Our starting design was an antibody Fv, modelled with its heavy-chain loops against an acidic patch of the target and a light-chain loop resting on a nearby helix. The target was a predicted nucleotidyltransferase from Sulfobacillus thermosulfidooxidans, or possibly one domain of it.

Here is the target: MLHPVIVQHLDALRALCEQEQISQCVIFGSATRTDFRAGISDVDIIVTFEPDQVVTAFRLSRLAQTISQIVGHSVDLHTWSEIHPKIQSIIKRNGVTIFERRAG

And here is the starting Fv: VH: EVQLVESGGGLVQPGGSLRLSCAASGFDFEFRYMSWVRQAPGKGLEWVSLILLSGSTYYADSVKGRFIISRDNSKNTLYLQMNSLRAEDTAVYYCARLTRTMIRAVWGQGTTVTVSS VL: DIQLTQSPSFLSASVGDRVTITCRASQGIEGLLAWYQQKPGKAPKLLIYGASNLASGVPSRFSGSGSGTEFKLTISSLQPEDFATYYCQQYYEFGRFTFGQGTRLEIK

Predicted structure:
Amino acid sequence: MLHPVIVQHLDALRALCEQEQISQCVIFGSATRTDFRAGISDVDIIVTFEPDQVVTAFRLSRLAQTISQIVGHSVDLHTWSEIHPKIQSIIKRNGVTIFERRAG
Amino acid sequence: EVQLVESGGGLVQPGGSLRLSCAASGFDFEFRYMSWVRQAPGKGLEWVSLILLSGSTYYADSVKGRFIISRDNSKNTLYLQMNSLRAEDTAVYYCARLTRTMIRAVWGQGTTVTVSS
Amino acid sequence: DIQLTQSPSFLSASVGDRVTITCRASQGIEGLLAWYQQKPGKAPKLLIYGASNLASGVPSRFSGSGSGTEFKLTISSLQPEDFATYYCQQYYEFGRFTFGQGTRLEIK
Repeated sequence: MLHPVIVQHLDALRALCEQEQISQCVIFGSATRTDFRAGISDVDIIVTFEPDQVVTAFRLSRLAQTISQIVGHSVDLHTWSEIHPKIQSIIKRNGVTIFERRAG
Repeated sequence: EVQLVESGGGLVQPGGSLRLSCAASGFDFEFRYMSWVRQAPGKGLEWVSLILLSGSTYYADSVKGRFIISRDNSKNTLYLQMNSLRAEDTAVYYCARLTRTMIRAVWGQGTTVTVSS
Repeated sequence: DIQLTQSPSFLSASVGDRVTITCRASQGIEGLLAWYQQKPGKAPKLLIYGASNLASGVPSRFSGSGSGTEFKLTISSLQPEDFATYYCQQYYEFGRFTFGQGTRLEIK
């Protein structure tokens, strides 16, 4: 279940994912639970880019800022390779995919 | 509210060991990068160590091989095991919660380590 | 490691003054720079992240600018509570963060 802070901006977020050559975007943490605290909680997001994309620390930082401007809250942006397998399992079970490019 | 509370500091002789703890509350500890930063008396800030969500660890050259950062997500606790302590390790040690973008970097109040004979 | 050199190391200024502190990196860091304020006996407080973005709760008289190798922290009108030590920190090299040596700002 997505907090309204995300739901209100889904079209803009999906458009951004297409613009930025993102192949998957997953929301996790408190924005998918009932304990999200507006103005206090971060929005936790995992992105996967298209295979041909160069992913730098600067690109991730700029993307997090852009998403934060869209949703009006602080964003903590991650990639799957940065996350321990046990934590990945939790996110895959409880996270909400808001954008995913179909294979092909 | 976000809180980071360091403990375990004290007086220790050169060559000794000490384990610092940082109790975290008010945020999803398991989804945050955690770090130790120290400040020697009258000196500037020096980064010490970082632990990522992947479990990967990083260390400043001055402590590599002697210090071990670890975390226990079930206890919301960050640790720093300090071995083979030297006088230059004397400092206030801060626990810090970091994000990839530094948007909500938060620091504890610190715990003091004094290495002296 | 990426060296950060702050200038000046010490600055004396009056309430109401505009001050600028510079941080120079030994290599390009693409704007991945933070500024911290620290008062005696206290933990550092984040002021600026991403070179130019104001952290939550930080007064608008603080601003940051710069990219690449040269960055500036500006306080547009000093207040009594702004007398402190200021540090820049790079997070471009994510496993090897470094801080500038600090700039102490004192009342004139």

Every structure and effect on binding you will see came from a prediction model, so treat them as informed guesses rather than measurements. H: and L: mark the binder's heavy and light chains, each numbered sequentially, and residues without a prefix belong to the target.

At the outset, H:R32 formed salt bridges with D42, D44 and D76, while H:R100 paired with E82 and H:R104 with D42. H:F31 lay against F28, G29 and I87, and H:L53 against H78 and I83. On the light chain, L:E30 and L:L32 touched F58. Each mutant was built on the current lead and compared with it.

With H:Y33E and L:G31D in place, the first mutant appeared to outbind the starting design. L:G31 had made no lasting contact, whereas the aspartate formed a salt bridge with R62. The heavy-chain edit looked less helpful, trading a hydrogen bond to E82 for a negative charge near D76, and H:T99 also lost touch with D76. The new bridge was the likelier benefit, though the edits were not separated. Both were carried forward.

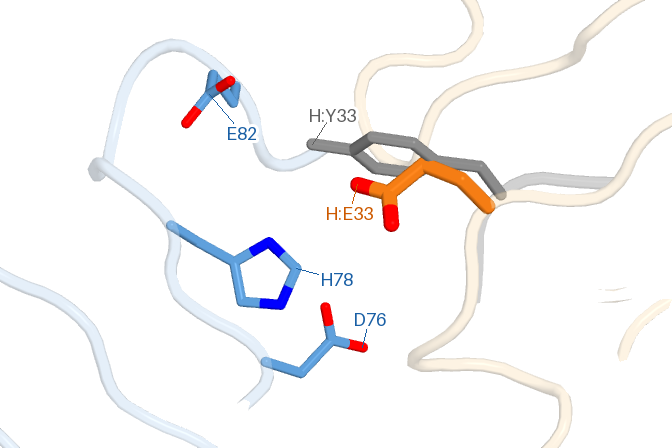
H:Y33E near D76, H78 and E82, with the old side chain gray, the new one orange and target residues blue, as in all the close-ups. These views use one predicted model apiece and draw its polar contacts as dashes; a bond that most other predictions lack is treated as absent in the text.

What happened with H:L53F and L:D31G was that predicted binding fell sharply. H:L53 had nestled against H78 and I83, its backbone hydrogen-bonded to that of H84, and L:D31 had paired with R62. The model could not place this mutant reliably, so a crowding ring and a missing charge were both possible causes.

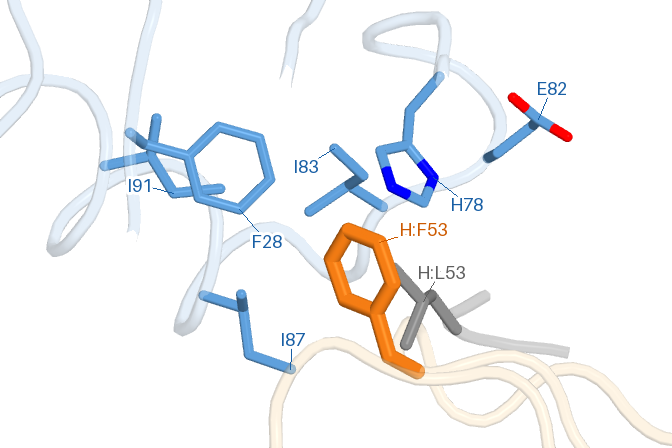
H:L53F among F28, H78, E82, I83, I87 and I91.

Our model estimated that H:R32K diminished binding. Lysine kept the salt bridges to D42, D44 and D76, and H:E33 even gained a hydrogen bond to H78, so the contacts alone did not explain it. Arginine's broad guanidinium group may simply serve clustered carboxylates better than lysine's compact amine.

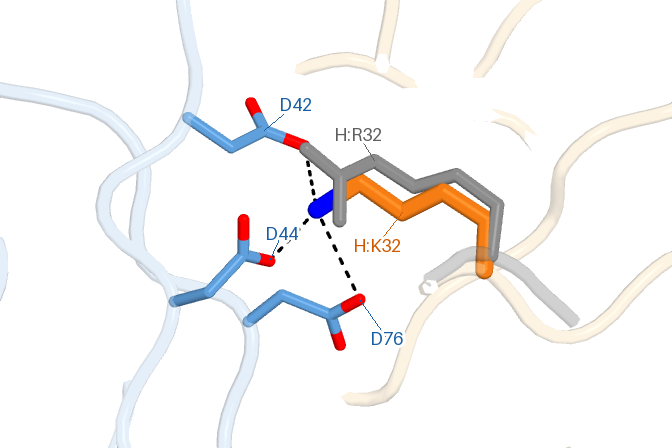
H:R32K beside D42, D44 and D76.

With H:E33F and H:R97L, the binder was predicted to underperform the current lead. Neither new side chain held a contact, and H:R104 slipped off S74. Removing the negative charge near D76 should have been welcome, but H:R97 had been bridging to D42 in the current lead, and losing that probably mattered more.

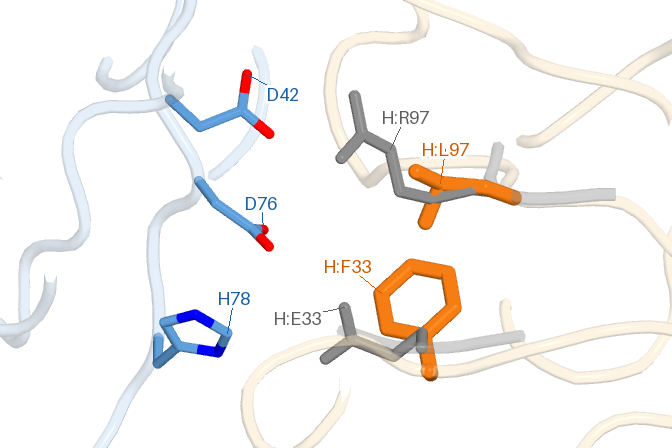
H:E33F and H:R97L with D42, D76 and H78.

When H:D28M and H:R104S went in together, computed binding dropped steeply. H:D28 had paired with R33, despite sitting near the like-charged D44. H:R104 had hydrogen-bonded to the backbone of G39 and I40 while lying along I40 and S74. Methionine has no charge and serine little reach, but without a trustworthy pose we could not divide the blame.

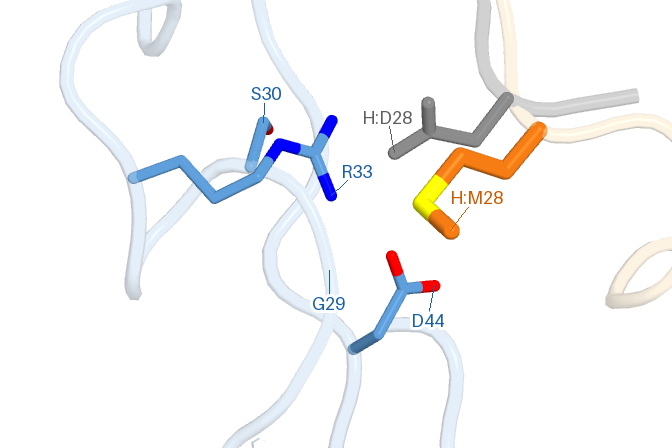
H:D28M near G29, S30, R33 and D44.

The model estimated that H:I103Q left binding about the same. Glutamine kept isoleucine's contact with S74 and added a hydrogen bond to S68. Such a bond may barely repay the cost of taking polar groups out of water. The current lead kept its isoleucine.

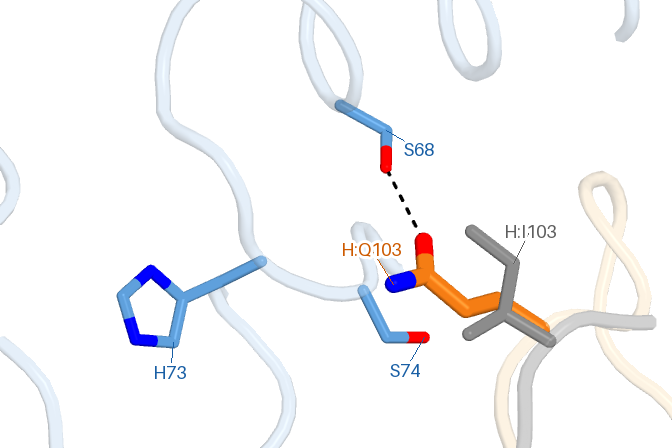
H:I103Q with S68, H73 and S74.

With H:L53F and L:L32F, the binder appeared to fall far short of the current lead. H:F53 added F28 and I87 to its neighbours but lost the backbone hydrogen bond to H84. L:L32 had only grazed S61 and Q65, whereas its replacement pressed against S61 and R62. H:R32 and H:R97 gained contacts with D76, while L:E30 left F58. Perhaps the larger rings shifted the whole fit, so extra contact did not mean a better match.

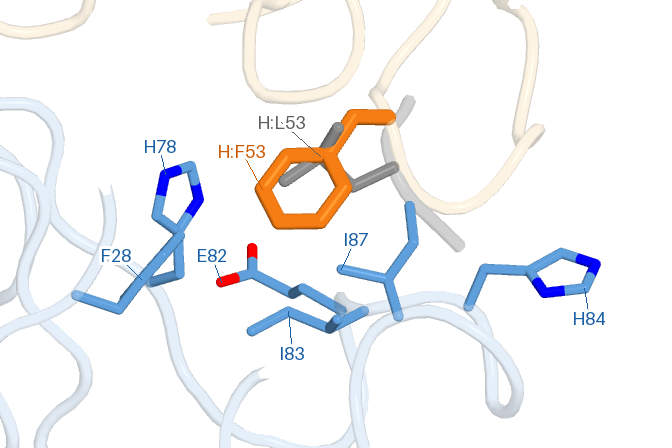
H:L53F among F28, H78, E82, I83, H84 and I87.

What H:G26R and H:R32N did to predicted binding was to cut it severely. No dependable pose emerged. H:G26 had just brushed R37, so arginine there risked repulsion. Asparagine, short and neutral, could hardly replace the salt bridges from H:R32 to D42, D44 and D76.

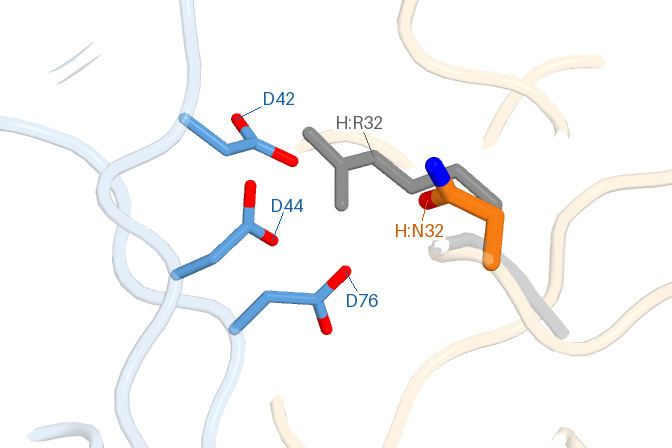
H:R32N beside D42, D44 and D76.

Our model estimated that H:R32Y with L:L32P greatly diminished binding. The docking was again uncertain. Tyrosine offered the aspartate cluster no positive charge, and proline may have distorted the light-chain loop where leucine had skimmed S61 and Q65. Either could have been enough.

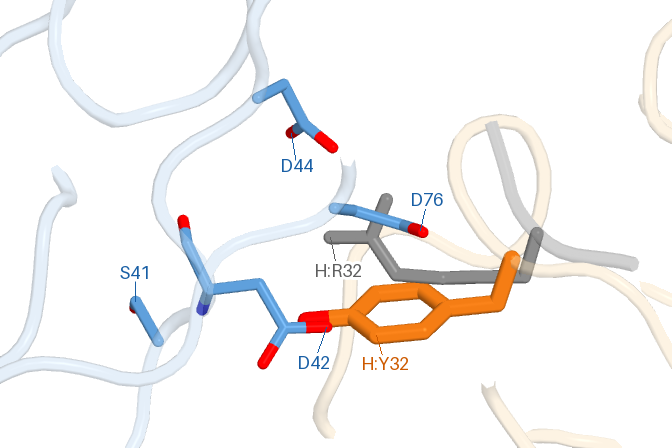
H:R32Y, laid onto the earlier design's pose, with S41, D42, D44 and D76.

With L:L32E alone, the binder was expected to be much weaker than the current lead. Leucine's faint contacts with S61 and Q65 did not explain so large an effect, and the mutant gave no convincing pose. One possibility is that a carboxylate was unwelcome in a partly sheltered spot right beside L:E30 and L:D31.

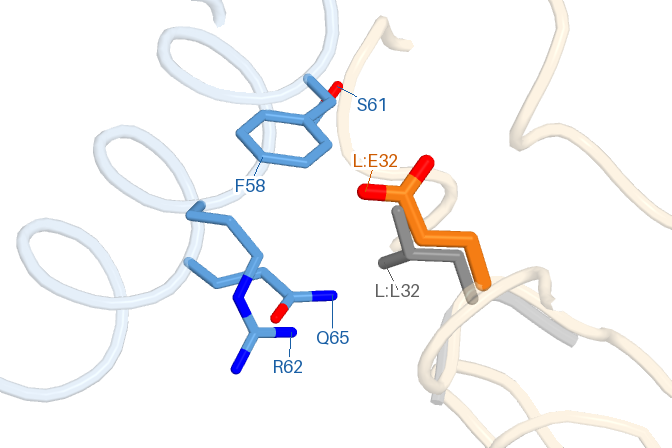
L:L32E, laid onto the earlier design's pose, with F58, S61, R62 and Q65.

With H:R104K and L:L32D, modelled binding went down a long way. The complex could not be placed with any assurance. Lysine kept the charge but may have been unable to copy arginine's hydrogen bonds to the G39 and I40 backbone. However, aspartate put an acid where glutamate had just fared badly, so this was no clean test of lysine.

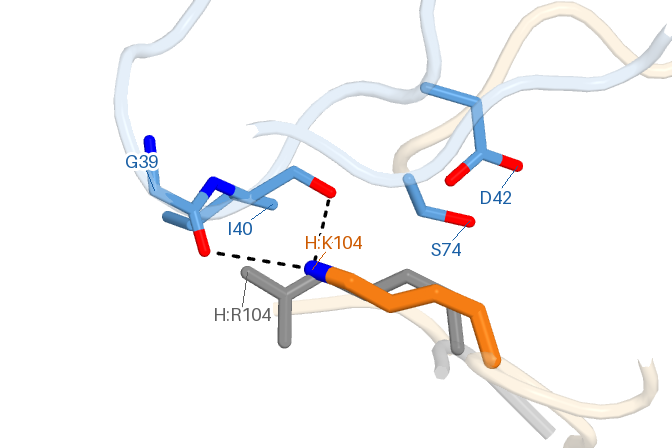
H:R104K with G39, I40, D42 and S74.

Our model estimated that L:E30Y boosted binding. Both glutamate and tyrosine lay against F58, so the partner stayed the same and only the chemistry changed. An aromatic ring presumably suited that greasy side chain better than a carboxylate did. This mutant became the current lead.

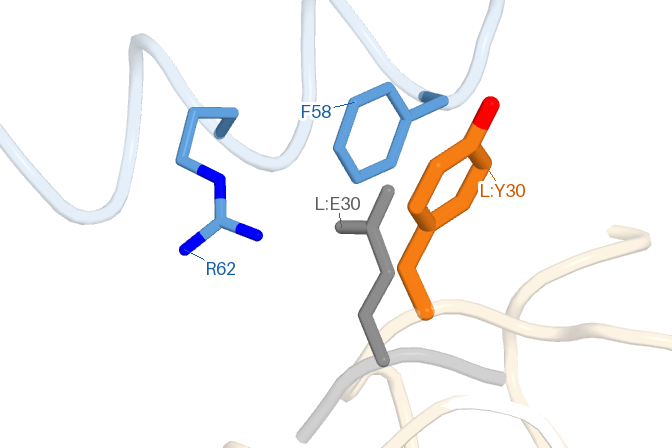
L:E30Y beside F58 and R62.

With H:R104N and L:R96P, the binder appeared to trail the current lead badly. It had no reliable pose. L:R96 had held no contact with the target, whereas H:R104 had gripped the G39 and I40 backbone and leaned on S74. Suspicion therefore fell on the shorter asparagine, though proline might also have reshaped its own loop.

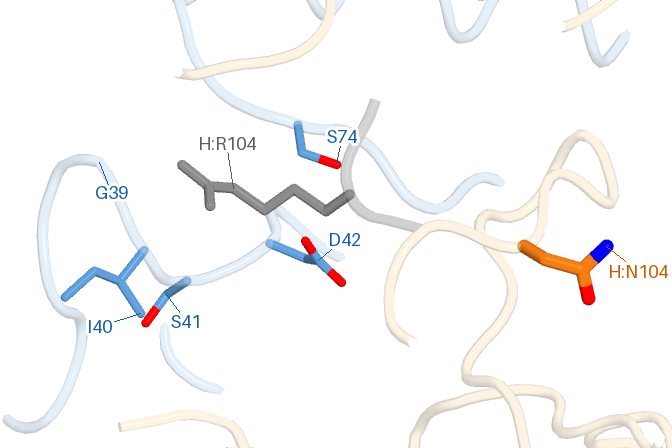
H:R104N, laid onto the earlier design's pose, with G39, I40, S41, D42 and S74.

What happened with L:D31S and L:Y49L was that predicted binding went down. Serine gave up the salt bridge to R62 and only brushed F58, while framework position L:49 made no stable contact with either side chain. L:L32 picked up A57, but H:L53 lost H78 and H:R100 lost S61. The missing bridge was the simplest explanation, although an indirect framework effect remained possible.

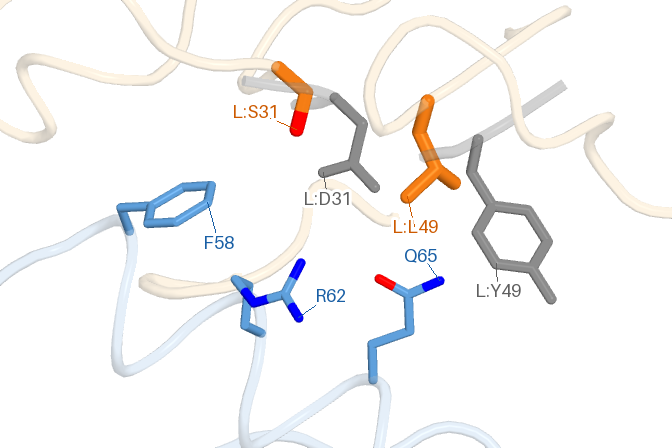
L:D31S and L:Y49L with F58, R62 and Q65.

The model estimated that H:S54G with H:R100K weakened binding drastically. H:S54 had touched E82 and shared a backbone hydrogen bond with it. H:R100 had lain along L60 and S61, hydrogen-bonded to the L77 backbone and paired with E82. We had no credible new pose, but glycine may have loosened its loop, and lysine may have struggled to do all of arginine's jobs.

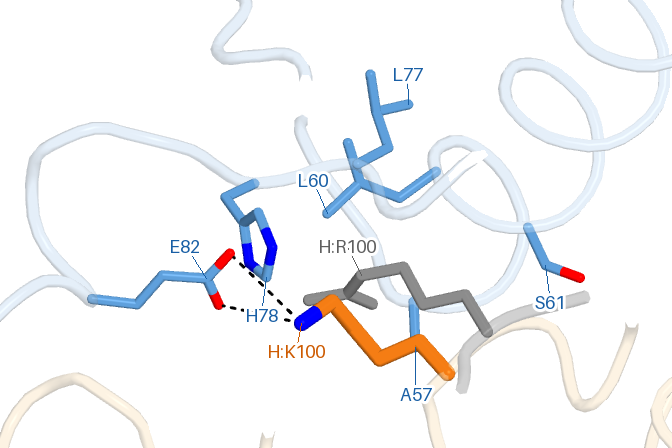
H:R100K among A57, L60, S61, L77, H78 and E82.

With H:R104N by itself, the binder was predicted to underperform the current lead by a wide margin. Once more the pose was unresolved, so this edit was sufficient without L:R96P. Asparagine can donate hydrogen bonds, but it probably lacked the length to reach the G39 and I40 backbone while covering S74, and it brought no charge to an acidic neighbourhood.

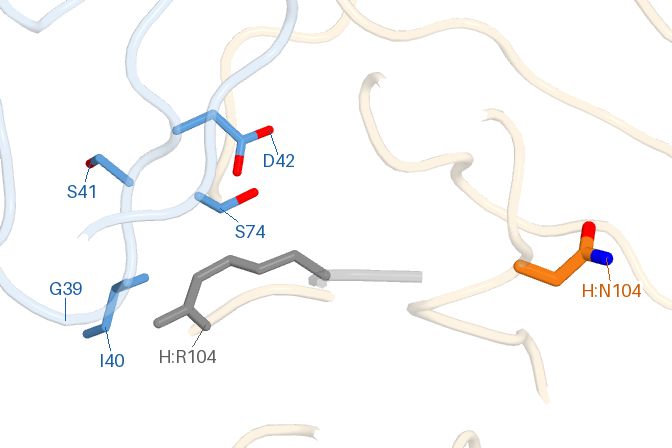
H:R104N, laid onto the earlier design's pose, beside G39, I40, S41, D42 and S74.

When H:R104N was combined with L:F94Y, computed binding again plunged. The model settled on no firm pose. L:F94 had made no persistent contact, and its added hydroxyl evidently could not make up for the missing arginine at the G39 and I40 loop.

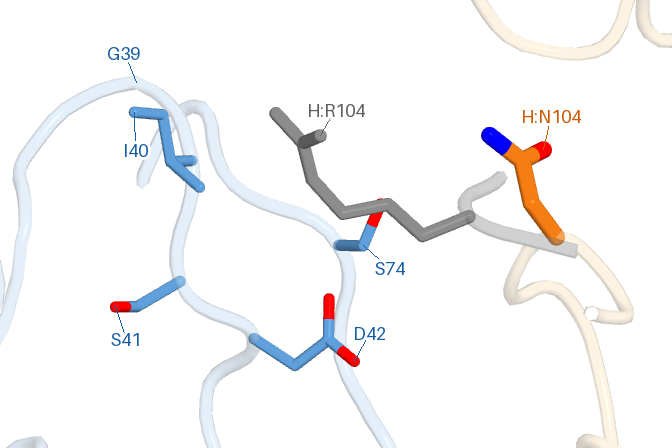
H:R104N near G39, I40, S41, D42 and S74.

Our model estimated that L:F94Y with L:R96P improved binding. Neither position held a contact with the target before or after. Elsewhere, H:R97 gained a salt bridge to D76, and H:E33 no longer sat close to that like charge. The edits may have acted indirectly, by adjusting how the light-chain loop supported the heavy chain, though we could not credit either individually. Both were kept.

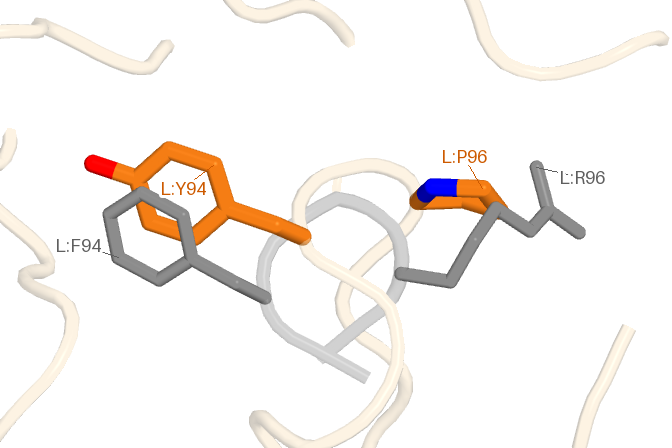
L:F94Y and L:R96P, with no target residue close enough to be drawn.

That mutant was the best overall, carrying H:Y33E, L:E30Y, L:G31D, L:F94Y and L:R96P. Its predicted binding was far better than the starting design's, with moderate confidence in the modelled interface.

Here is its sequence: VH: EVQLVESGGGLVQPGGSLRLSCAASGFDFEFREMSWVRQAPGKGLEWVSLILLSGSTYYADSVKGRFIISRDNSKNTLYLQMNSLRAEDTAVYYCARLTRTMIRAVWGQGTTVTVSS VL: DIQLTQSPSFLSASVGDRVTITCRASQGIYDLLAWYQQKPGKAPKLLIYGASNLASGVPSRFSGSGSGTEFKLTISSLQPEDFATYYCQQYYEYGPFTFGQGTRLEIK

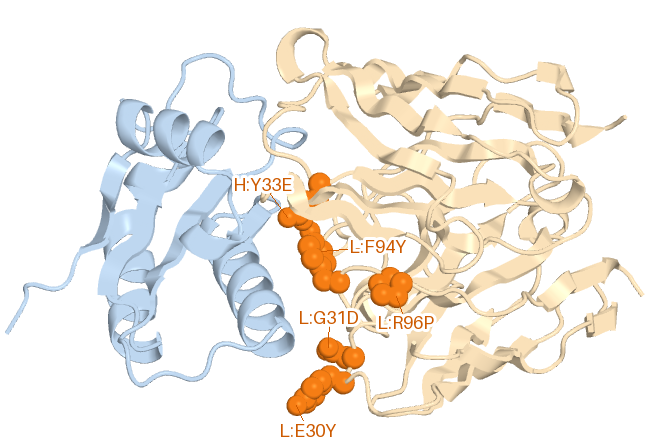
The whole final complex, with the target pale blue, the binder pale orange and side chains that differ from the start as orange spheres.

So what did this target want? Above all, the predictions favored arginines: H:R32 at the D42, D44 and D76 cluster, and H:R104 at the backbone around G39. Single edits supported both, and at H:32 even lysine fell short. Paired edits suggested keeping H:R97 against D42 and D76, and H:R100 against E82 and the L77 backbone.

Around that core, the predictions favored an aromatic at L:30 against F58 and, less directly, acids at L:31 and H:28 to meet R62 and R33. Leucine appeared to suit H:53, where the backbone bonded to H84, as well as L:32. H:F31 supplied hydrophobic contact throughout but was never varied, while H:103 accepted either isoleucine or glutamine. Tyrosine at L:94 with proline at L:96 seemed to help from behind the interface.

What the predictions argued against was shortening or neutralizing those arginines, putting an acid at L:32, and fitting larger rings at H:53 and L:32 together just to gain contact.